# Shaping an antibody Fv against a DUF4177 protein

The target, a DUF4177 domain-containing protein from Cytophagaceae: MIGGFFAFKSAPKVVAYDYTQITTIESVVPGGLGRSRMLVNEKGGMKEELDMKNFFSIAGINFQNINTNEQLILEKVSQMNANGWELFTVTPGVVSPGNGGSTGLFITRYLFRKEK

The starting Fv: VH: QVQLQQSDAELVKPGASVKISCKASGYINKRENMHWAKQKPEQGLEWIGYIEPYNGETKYNEKFKGKATLTADKSSSTAYMQLNSLTSEDSAVYFCKREDGVHWGQGTTLTVSS VL: DIQMTQSPASLSVSVGETVTITCRASENIDSLLAWYQQKQGKSPQLLVYAVSNLLDGVPSRFSGSGSGTQYSLKINSLQSEDFGSYYCQHDYNNISTFGGGTRLEIK

In silico complex, binder last:
Amino acid sequence: MIGGFFAFKSAPKVVAYDYTQITTIESVVPGGLGRSRMLVNEKGGMKEELDMKNFFSIAGINFQNINTNEQLILEKVSQMNANGWELFTVTPGVVSPGNGGSTGLFITRYLFRKEK
Amino acid sequence: QVQLQQSDAELVKPGASVKISCKASGYINKRENMHWAKQKPEQGLEWIGYIEPYNGETKYNEKFKGKATLTADKSSSTAYMQLNSLTSEDSAVYFCKREDGVHWGQGTTLTVSS
Amino acid sequence: DIQMTQSPASLSVSVGETVTITCRASENIDSLLAWYQQKQGKSPQLLVYAVSNLLDGVPSRFSGSGSGTQYSLKINSLQSEDFGSYYCQHDYNNISTFGGGTRLEIK
């Protein structure tokens, strides 16, 4: 090893992060069936659970419910930013109700990080 | 299972007020609106309004503004409807229901009689 | 405000007959409609959601259809347990509007 001989290369900056995650679980089951909620998790377990609206009511798709959920998400992201957390990545997933099925979910994971 | 239990039938005099309760057990979603409907004998259902129990947001059928006041106590999972300035036209069965349409209270009969 | 006009107001029919109940909206409601059955002295029970989807446990002799301003509930081969009142409901931005109801009487 001849590290000092080849002139100084600056080492890559190593940045350590703390992480937290928000998970939204939103029911897309027709008829408004299911339970939508937001989970706030930190290392060591779930910190908080908040109810969210389902995408459907008995008549059909409920755009006011969808908008309410979007406002809740925006408020929560803004709270995270105000506390020094930056949004690092978002991972969505969906399970379709299927033919005749009674389940269906949008699952979205918002991973935040903060420099140590 | 979600169950909605309404308060007992009321017999009241014209001009009085009444407060009907709807207690939920086994909540599915605390943000789901609680709706109220009126049904006079041999007549159809009329939508009165809703309350979101968690944040207190209300919406009323224009016909019932000033007649009905919706409130909720989220700590007891109970929604309330107050009816003011009662007349014989207010004699009816009143239902609470969840937004899913599957869960209805058993109904509260209000009789307004002199 | 959206008005929901339901017809007929009452109907007297025999077991085994096919009936159609209609619900007309004063404007396009974009298929945001459900149907209820109500037995005497009981709370309404959901039958059909989002125009044509039967709630689990509802017999297949019930069917819902329609679009725009015109919607129907059809009961094929009527059974004695089908008597009672039927209501359509429109729900838009959490505002509900019921039809006037149809009383279905079995001869």

The site centred on a target loop running from Met52 to Asn62, flanked by Asp51 on a strand, Gln64 and Asn65 on a helix, and a second loop carrying Pro30, Gly31 and Gly32. Binder residues are labelled heavy or light and numbered sequentially along each chain; unlabelled residues belong to the target. Every structure and outcome here was computed rather than measured. Each variant was made from the incumbent, the best design so far.

## The target loops, CDR-H3 and the light chain

Light S31M with light A50L gave a predicted loss. In the starting design, light Ser31 grazed Ala59, and light Ala50 made a backbone hydrogen bond with Ile58. The variant could not be placed reliably, so its contacts offered no explanation.

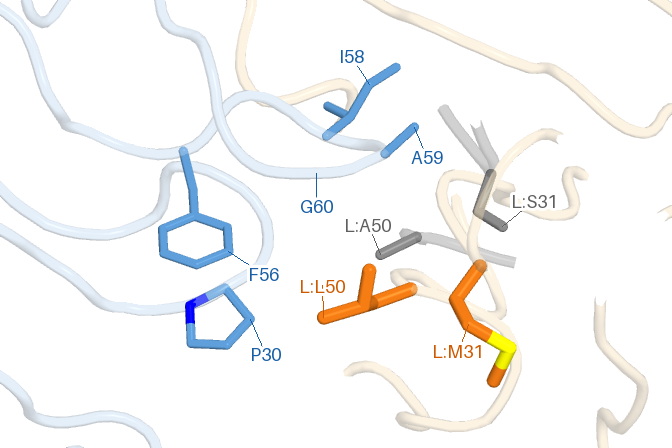
Light A50L and S31M near target Pro30, Phe56, Ile58 and Ala59, with old side chains gray, new ones orange and target residues blue. Throughout, dashed lines are the polar contacts of just the one model drawn; only those that persist from model to model count as bonds in the text.

Heavy D100N with heavy G101Y came out ahead in the prediction and became the incumbent. Heavy Asp100 had only brushed the target, whereas the neutral asparagine packed against Gly32, and neighbouring heavy Glu99 gained hydrogen bonds to Asn62 and Asn65. Heavy Tyr101 found no lasting contact, so removing the charge seemed the likelier cause.

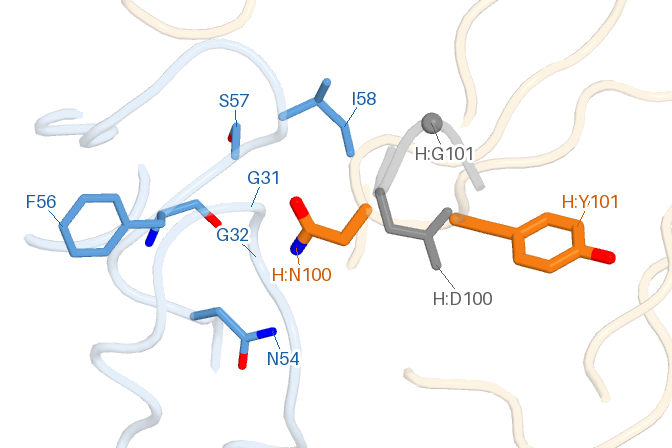
Heavy D100N and G101Y near target Gly32, Phe56 and Ile58.

Heavy Y101G with light L32N brought a predicted gain, and both were carried forward. The restored glycine lay lightly against Ile58. In CDR-L1, light Asn32 kept the leucine's packing on Ala59 and Gly60 and added hydrogen bonds to the backbone of Gly60 and Ile61. An amide can satisfy exposed backbone as leucine cannot, which probably helped.

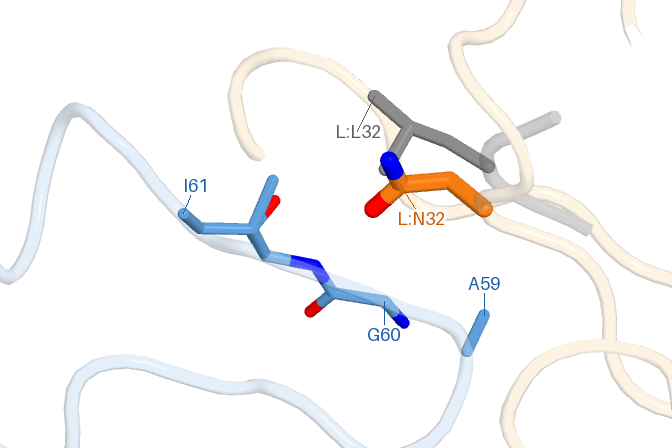
Light L32N beside target Ala59, Gly60 and Ile61.

With light A50W and light S96W, predicted binding was far stronger, and this variant became the incumbent. Light Ala50 had offered only a backbone bond to Ile58; the tryptophan bonded to the Ala59 backbone and packed against Pro30, Phe56 and Gly60. Its broad ring bridged both target loops and plausibly drove the gain, since light Trp96 made no persistent contact, although neither was tested alone.

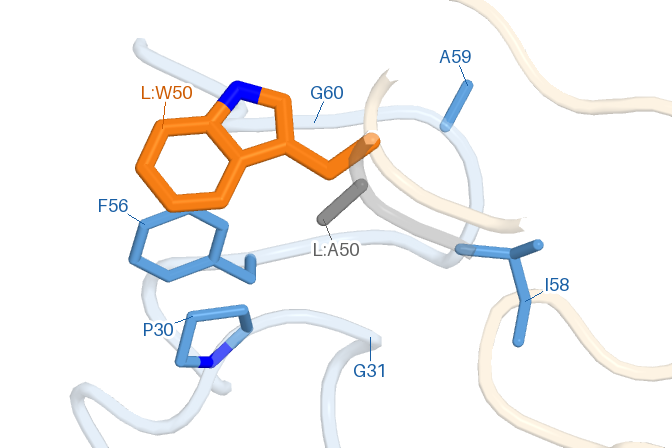
Light A50W among target Pro30, Phe56, Ala59 and Gly60.

Heavy N100D with light W50A fell far behind in the prediction. In the incumbent, heavy Asn100 packed against Gly32 and hydrogen-bonded to the Phe56 backbone; aspartate merely skimmed Gly32. Light Ala50 still paired with the target backbone but could not replace the ring's packing.

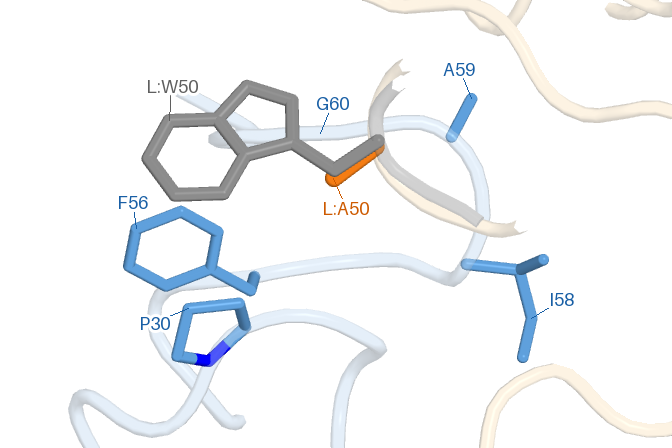
Light W50A near target Pro30, Phe56 and Gly60.

Heavy N100E with light W50A produced a large predicted loss. The longer glutamate bonded to the backbone of Asn54 instead of Phe56, the tryptophan packing vanished again, and heavy Glu52 lost its salt bridge to Lys53. New polar contacts elsewhere apparently did not compensate.

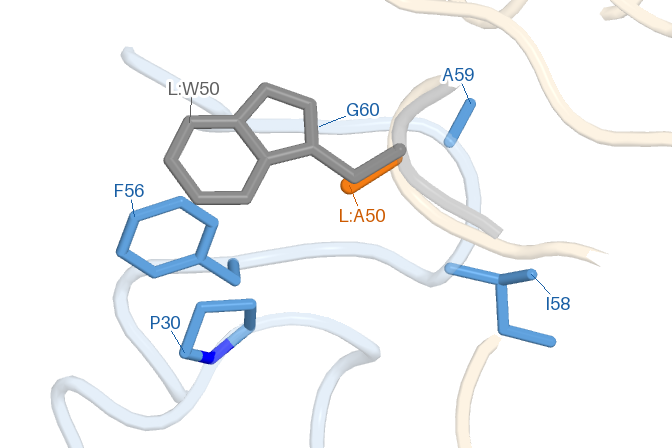
Light W50A beside target Pro30, Phe56 and Ile58.

## Around Asp51, Lys53 and Ser57

Heavy R31Q with heavy E99R greatly underperformed in silico. Heavy Arg31 had lain against Asp51, Lys53 and Leu72, while heavy Glu99 had hydrogen-bonded to Ser57, Asn62 and Asn65. Reversing the glutamate's charge may have disrupted that network, but no dependable model of the complex emerged to show it.

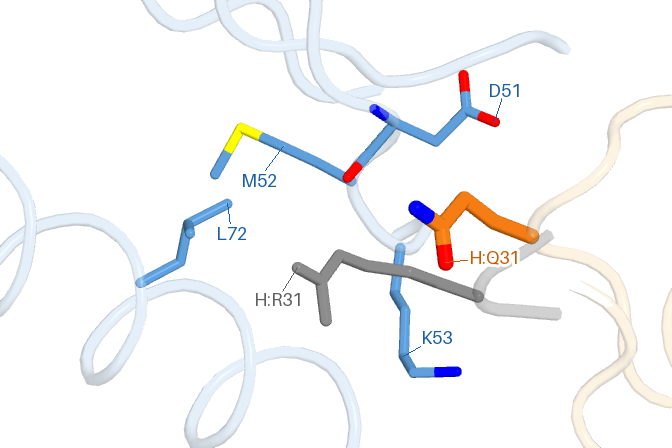
Heavy R31Q near target Asp51, Lys53 and Leu72.

For heavy R31Y with light W50A, predicted binding was weaker. Tyrosine preserved the arginine's packing but not its hydrogen bond to the Asp51 backbone, and light Ala50 again gave up the ring's contacts. The loss was milder than in the other light W50A variants, suggesting that this tyrosine was better tolerated than an acid at heavy 100.

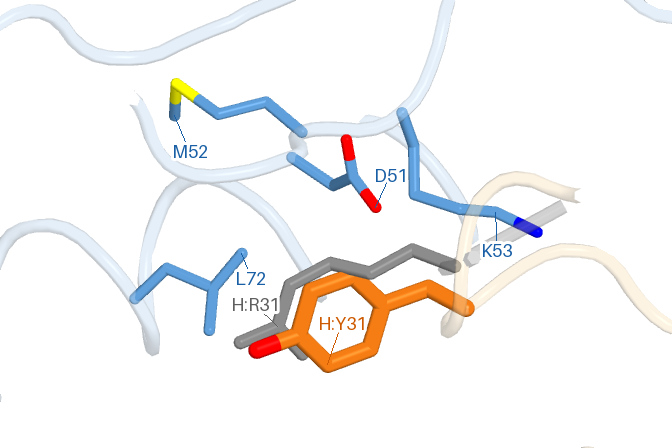
Heavy R31Y near target Asp51, Lys53 and Leu72.

Heavy N29K with heavy E99N came out behind in the prediction. Heavy Asn29 had touched Asp51 and bonded to the Met52 backbone; lysine instead sat beside Arg35, where like charges probably repelled. Heavy Asn99, shorter than glutamate and uncharged, lost the hydrogen bonds to Ser57, Asn62 and Asn65.

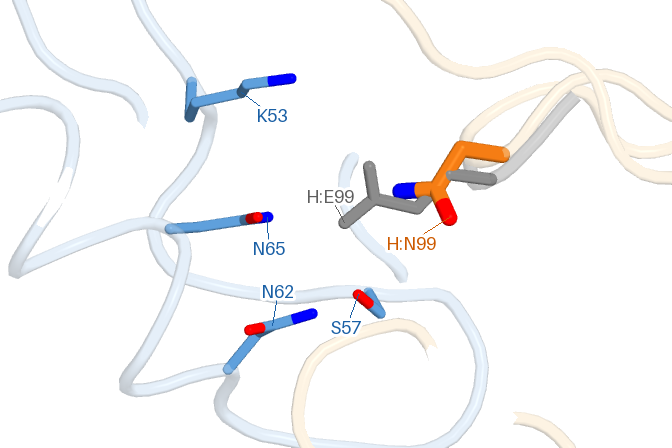
Heavy E99N near target Ser57, Asn62 and Asn65.

Heavy R31G with light Y49L led to a large predicted loss. Glycine kept the backbone bond to Lys53 but none of the arginine's side-chain contacts, and nearby heavy Asn29 also let go, perhaps because the loop loosened. In the framework, light Leu49 still covered Pro30 and Gly31 but, unlike tyrosine, missed Ile58.

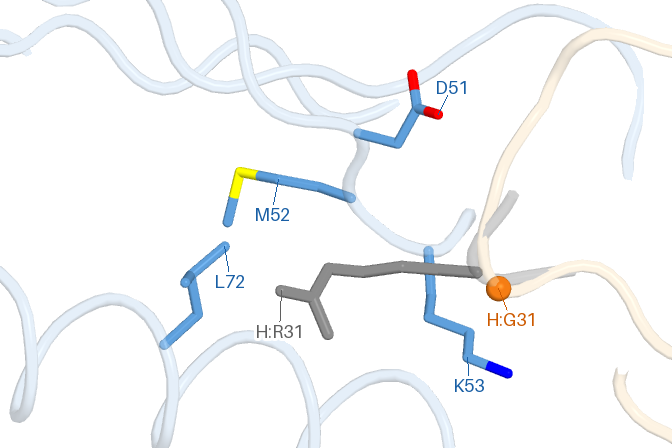
Heavy R31G near target Asp51, Met52, Lys53 and Leu72.

## Between Gly32 and Phe56

Heavy N100D with light S31G made predicted binding much weaker. Light 31 only grazed Ala59 before and after, while heavy Asp100 lost the Phe56 bond and most contact with Gly32. Aspartate lacks the amide's hydrogen-bond donor, which made it the likelier cause.

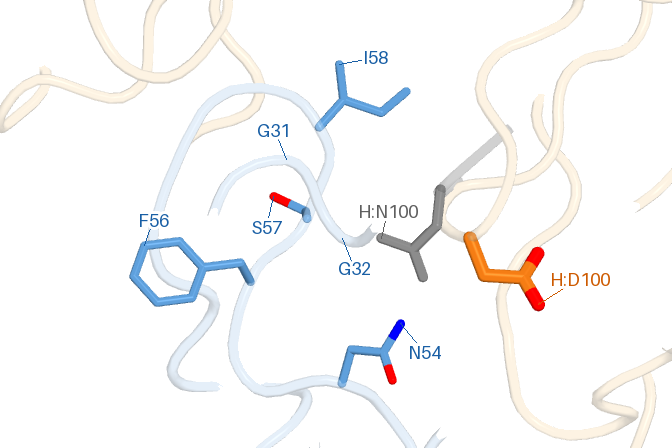
Heavy N100D near target Gly32, Asn54 and Phe56.

Heavy K30R with heavy N100S underperformed in silico. Heavy Arg30 kept the lysine's backbone bond to Asp51 and added a salt bridge. Heavy Ser100 still packed against Gly32 but bonded to that residue's backbone instead of Phe56. The Phe56 bond may have been worth more than these additions.

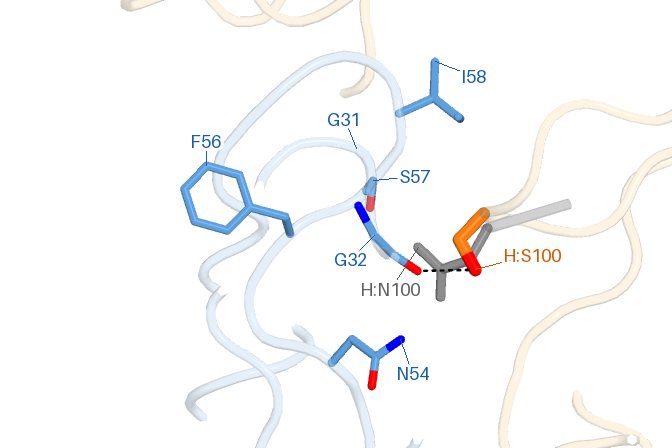
Heavy N100S near target Gly32 and Phe56.

Heavy N100D with light N32K came out far behind in the prediction. The aspartate traded the Phe56 bond for one to Asn54, and light Lys32 retained only the packing on Ala59, losing the asparagine's bonds to Gly60 and Ile61. Heavy Glu99 also released Ser57 and Asn62.

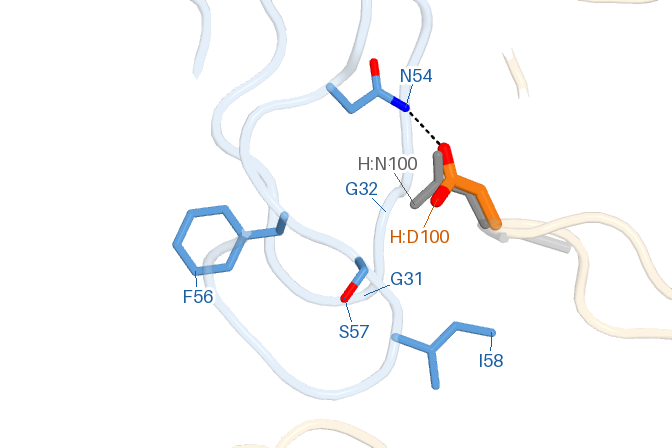
Heavy N100D beside target Gly32, Asn54, Phe56 and Ser57.

## The helix and the flanks of the site

Heavy E99Q with light N94H gave a large predicted loss. Glutamine held Ser57 but dropped the glutamate's bonds to Asn62 and Asn65, suggesting that those amides preferred a carboxylate partner. In CDR-L3, light His94 still bonded to both asparagines, but the former hydrogen bond to Gln64 became simple packing.

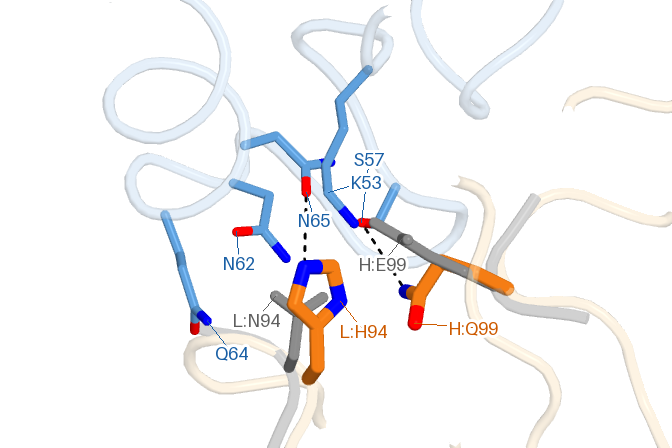
Light N94H and heavy E99Q near target Ser57, Asn62, Gln64 and Asn65.

With heavy R31V and light N32R, predicted binding was far weaker. Valine packed against Asp51, Met52 and Lys53 but lost the arginine's reach to Leu72 and its bond to Asp51. Light Arg32 kept the asparagine's packing without its bonds to the target backbone, again suggesting that a short amide fitted this loop best.

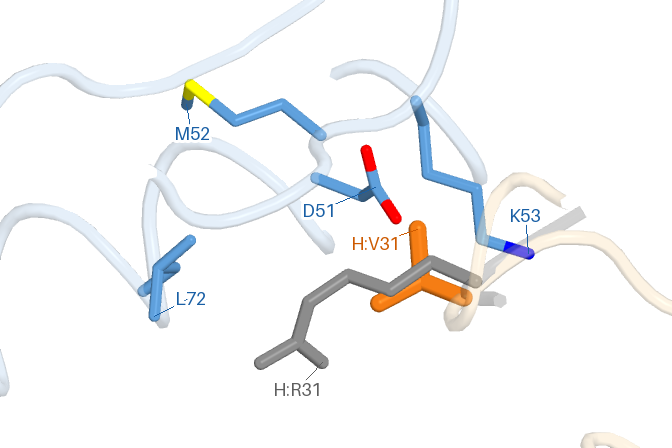
Heavy R31V near target Asp51, Met52, Lys53 and Leu72.

Heavy N33R with light Y49K fell behind in the prediction. Heavy Asn33 had hydrogen-bonded to Lys53; arginine reached Asn65 but put a like charge near that lysine. Light Lys49 gained a bond to the Pro30 backbone while losing the tyrosine's contact with Ile58, and heavy Glu99 lost its bonds to Ser57 and Asn62.

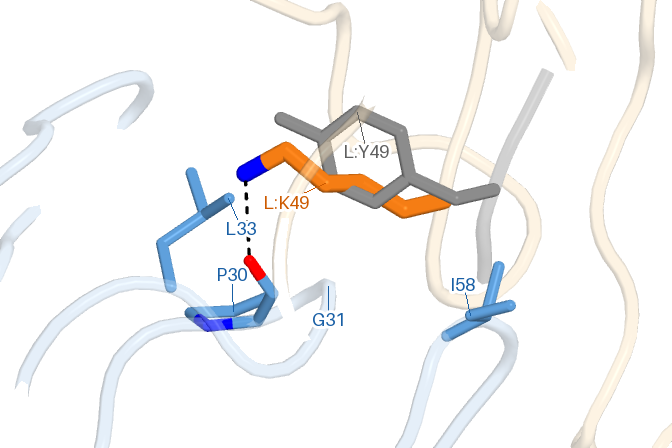
Light Y49K near target Pro30, Gly31 and Ile58.

## The whole interface

The best design was the fourth variant, which carried heavy D100N and light L32N, A50W and S96W. It far outperformed the start in silico, with a confidently predicted interface.

Its sequence: VH: QVQLQQSDAELVKPGASVKISCKASGYINKRENMHWAKQKPEQGLEWIGYIEPYNGETKYNEKFKGKATLTADKSSSTAYMQLNSLTSEDSAVYFCKRENGVHWGQGTTLTVSS VL: DIQMTQSPASLSVSVGETVTITCRASENIDSNLAWYQQKQGKSPQLLVYWVSNLLDGVPSRFSGSGSGTQYSLKINSLQSEDFGSYYCQHDYNNIWTFGGGTRLEIK

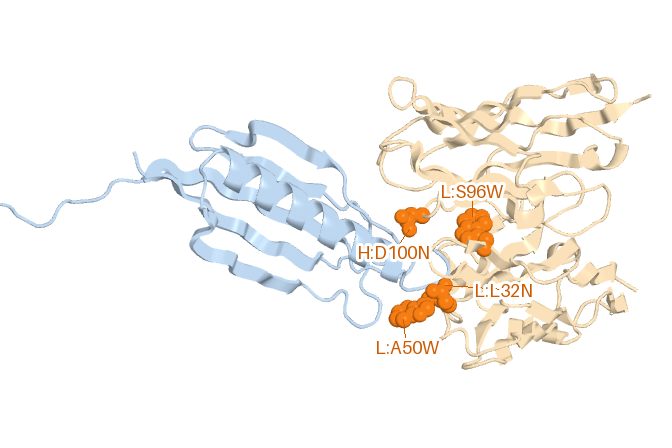
The final complex, with the target pale blue, the binder pale orange and side chains that differ from the start as orange spheres.

The predictions favored aromatic side chains over the target's nonpolar loop surfaces: tryptophan at light 50 against Pro30 and Phe56, and tyrosine at light 49 reaching Ile58. Exposed target backbone was best met by neutral asparagines at heavy 100 and light 32. Around Asn62 and Asn65, the favored partners were glutamate at heavy 99 and asparagine at light 94. Along Asp51 to Lys53, they were a long arginine at heavy 31, asparagines at heavy 29 and 33, and the salt-bridging heavy Glu52.

Because substitutions came in pairs, these preferences remained inferences. The predictions argued against acids at heavy 100, smaller side chains at heavy 31 or light 49 and 50, removal of the carboxylate at heavy 99, and new positive charges at light 32 or beside the target's Arg35 and Lys53.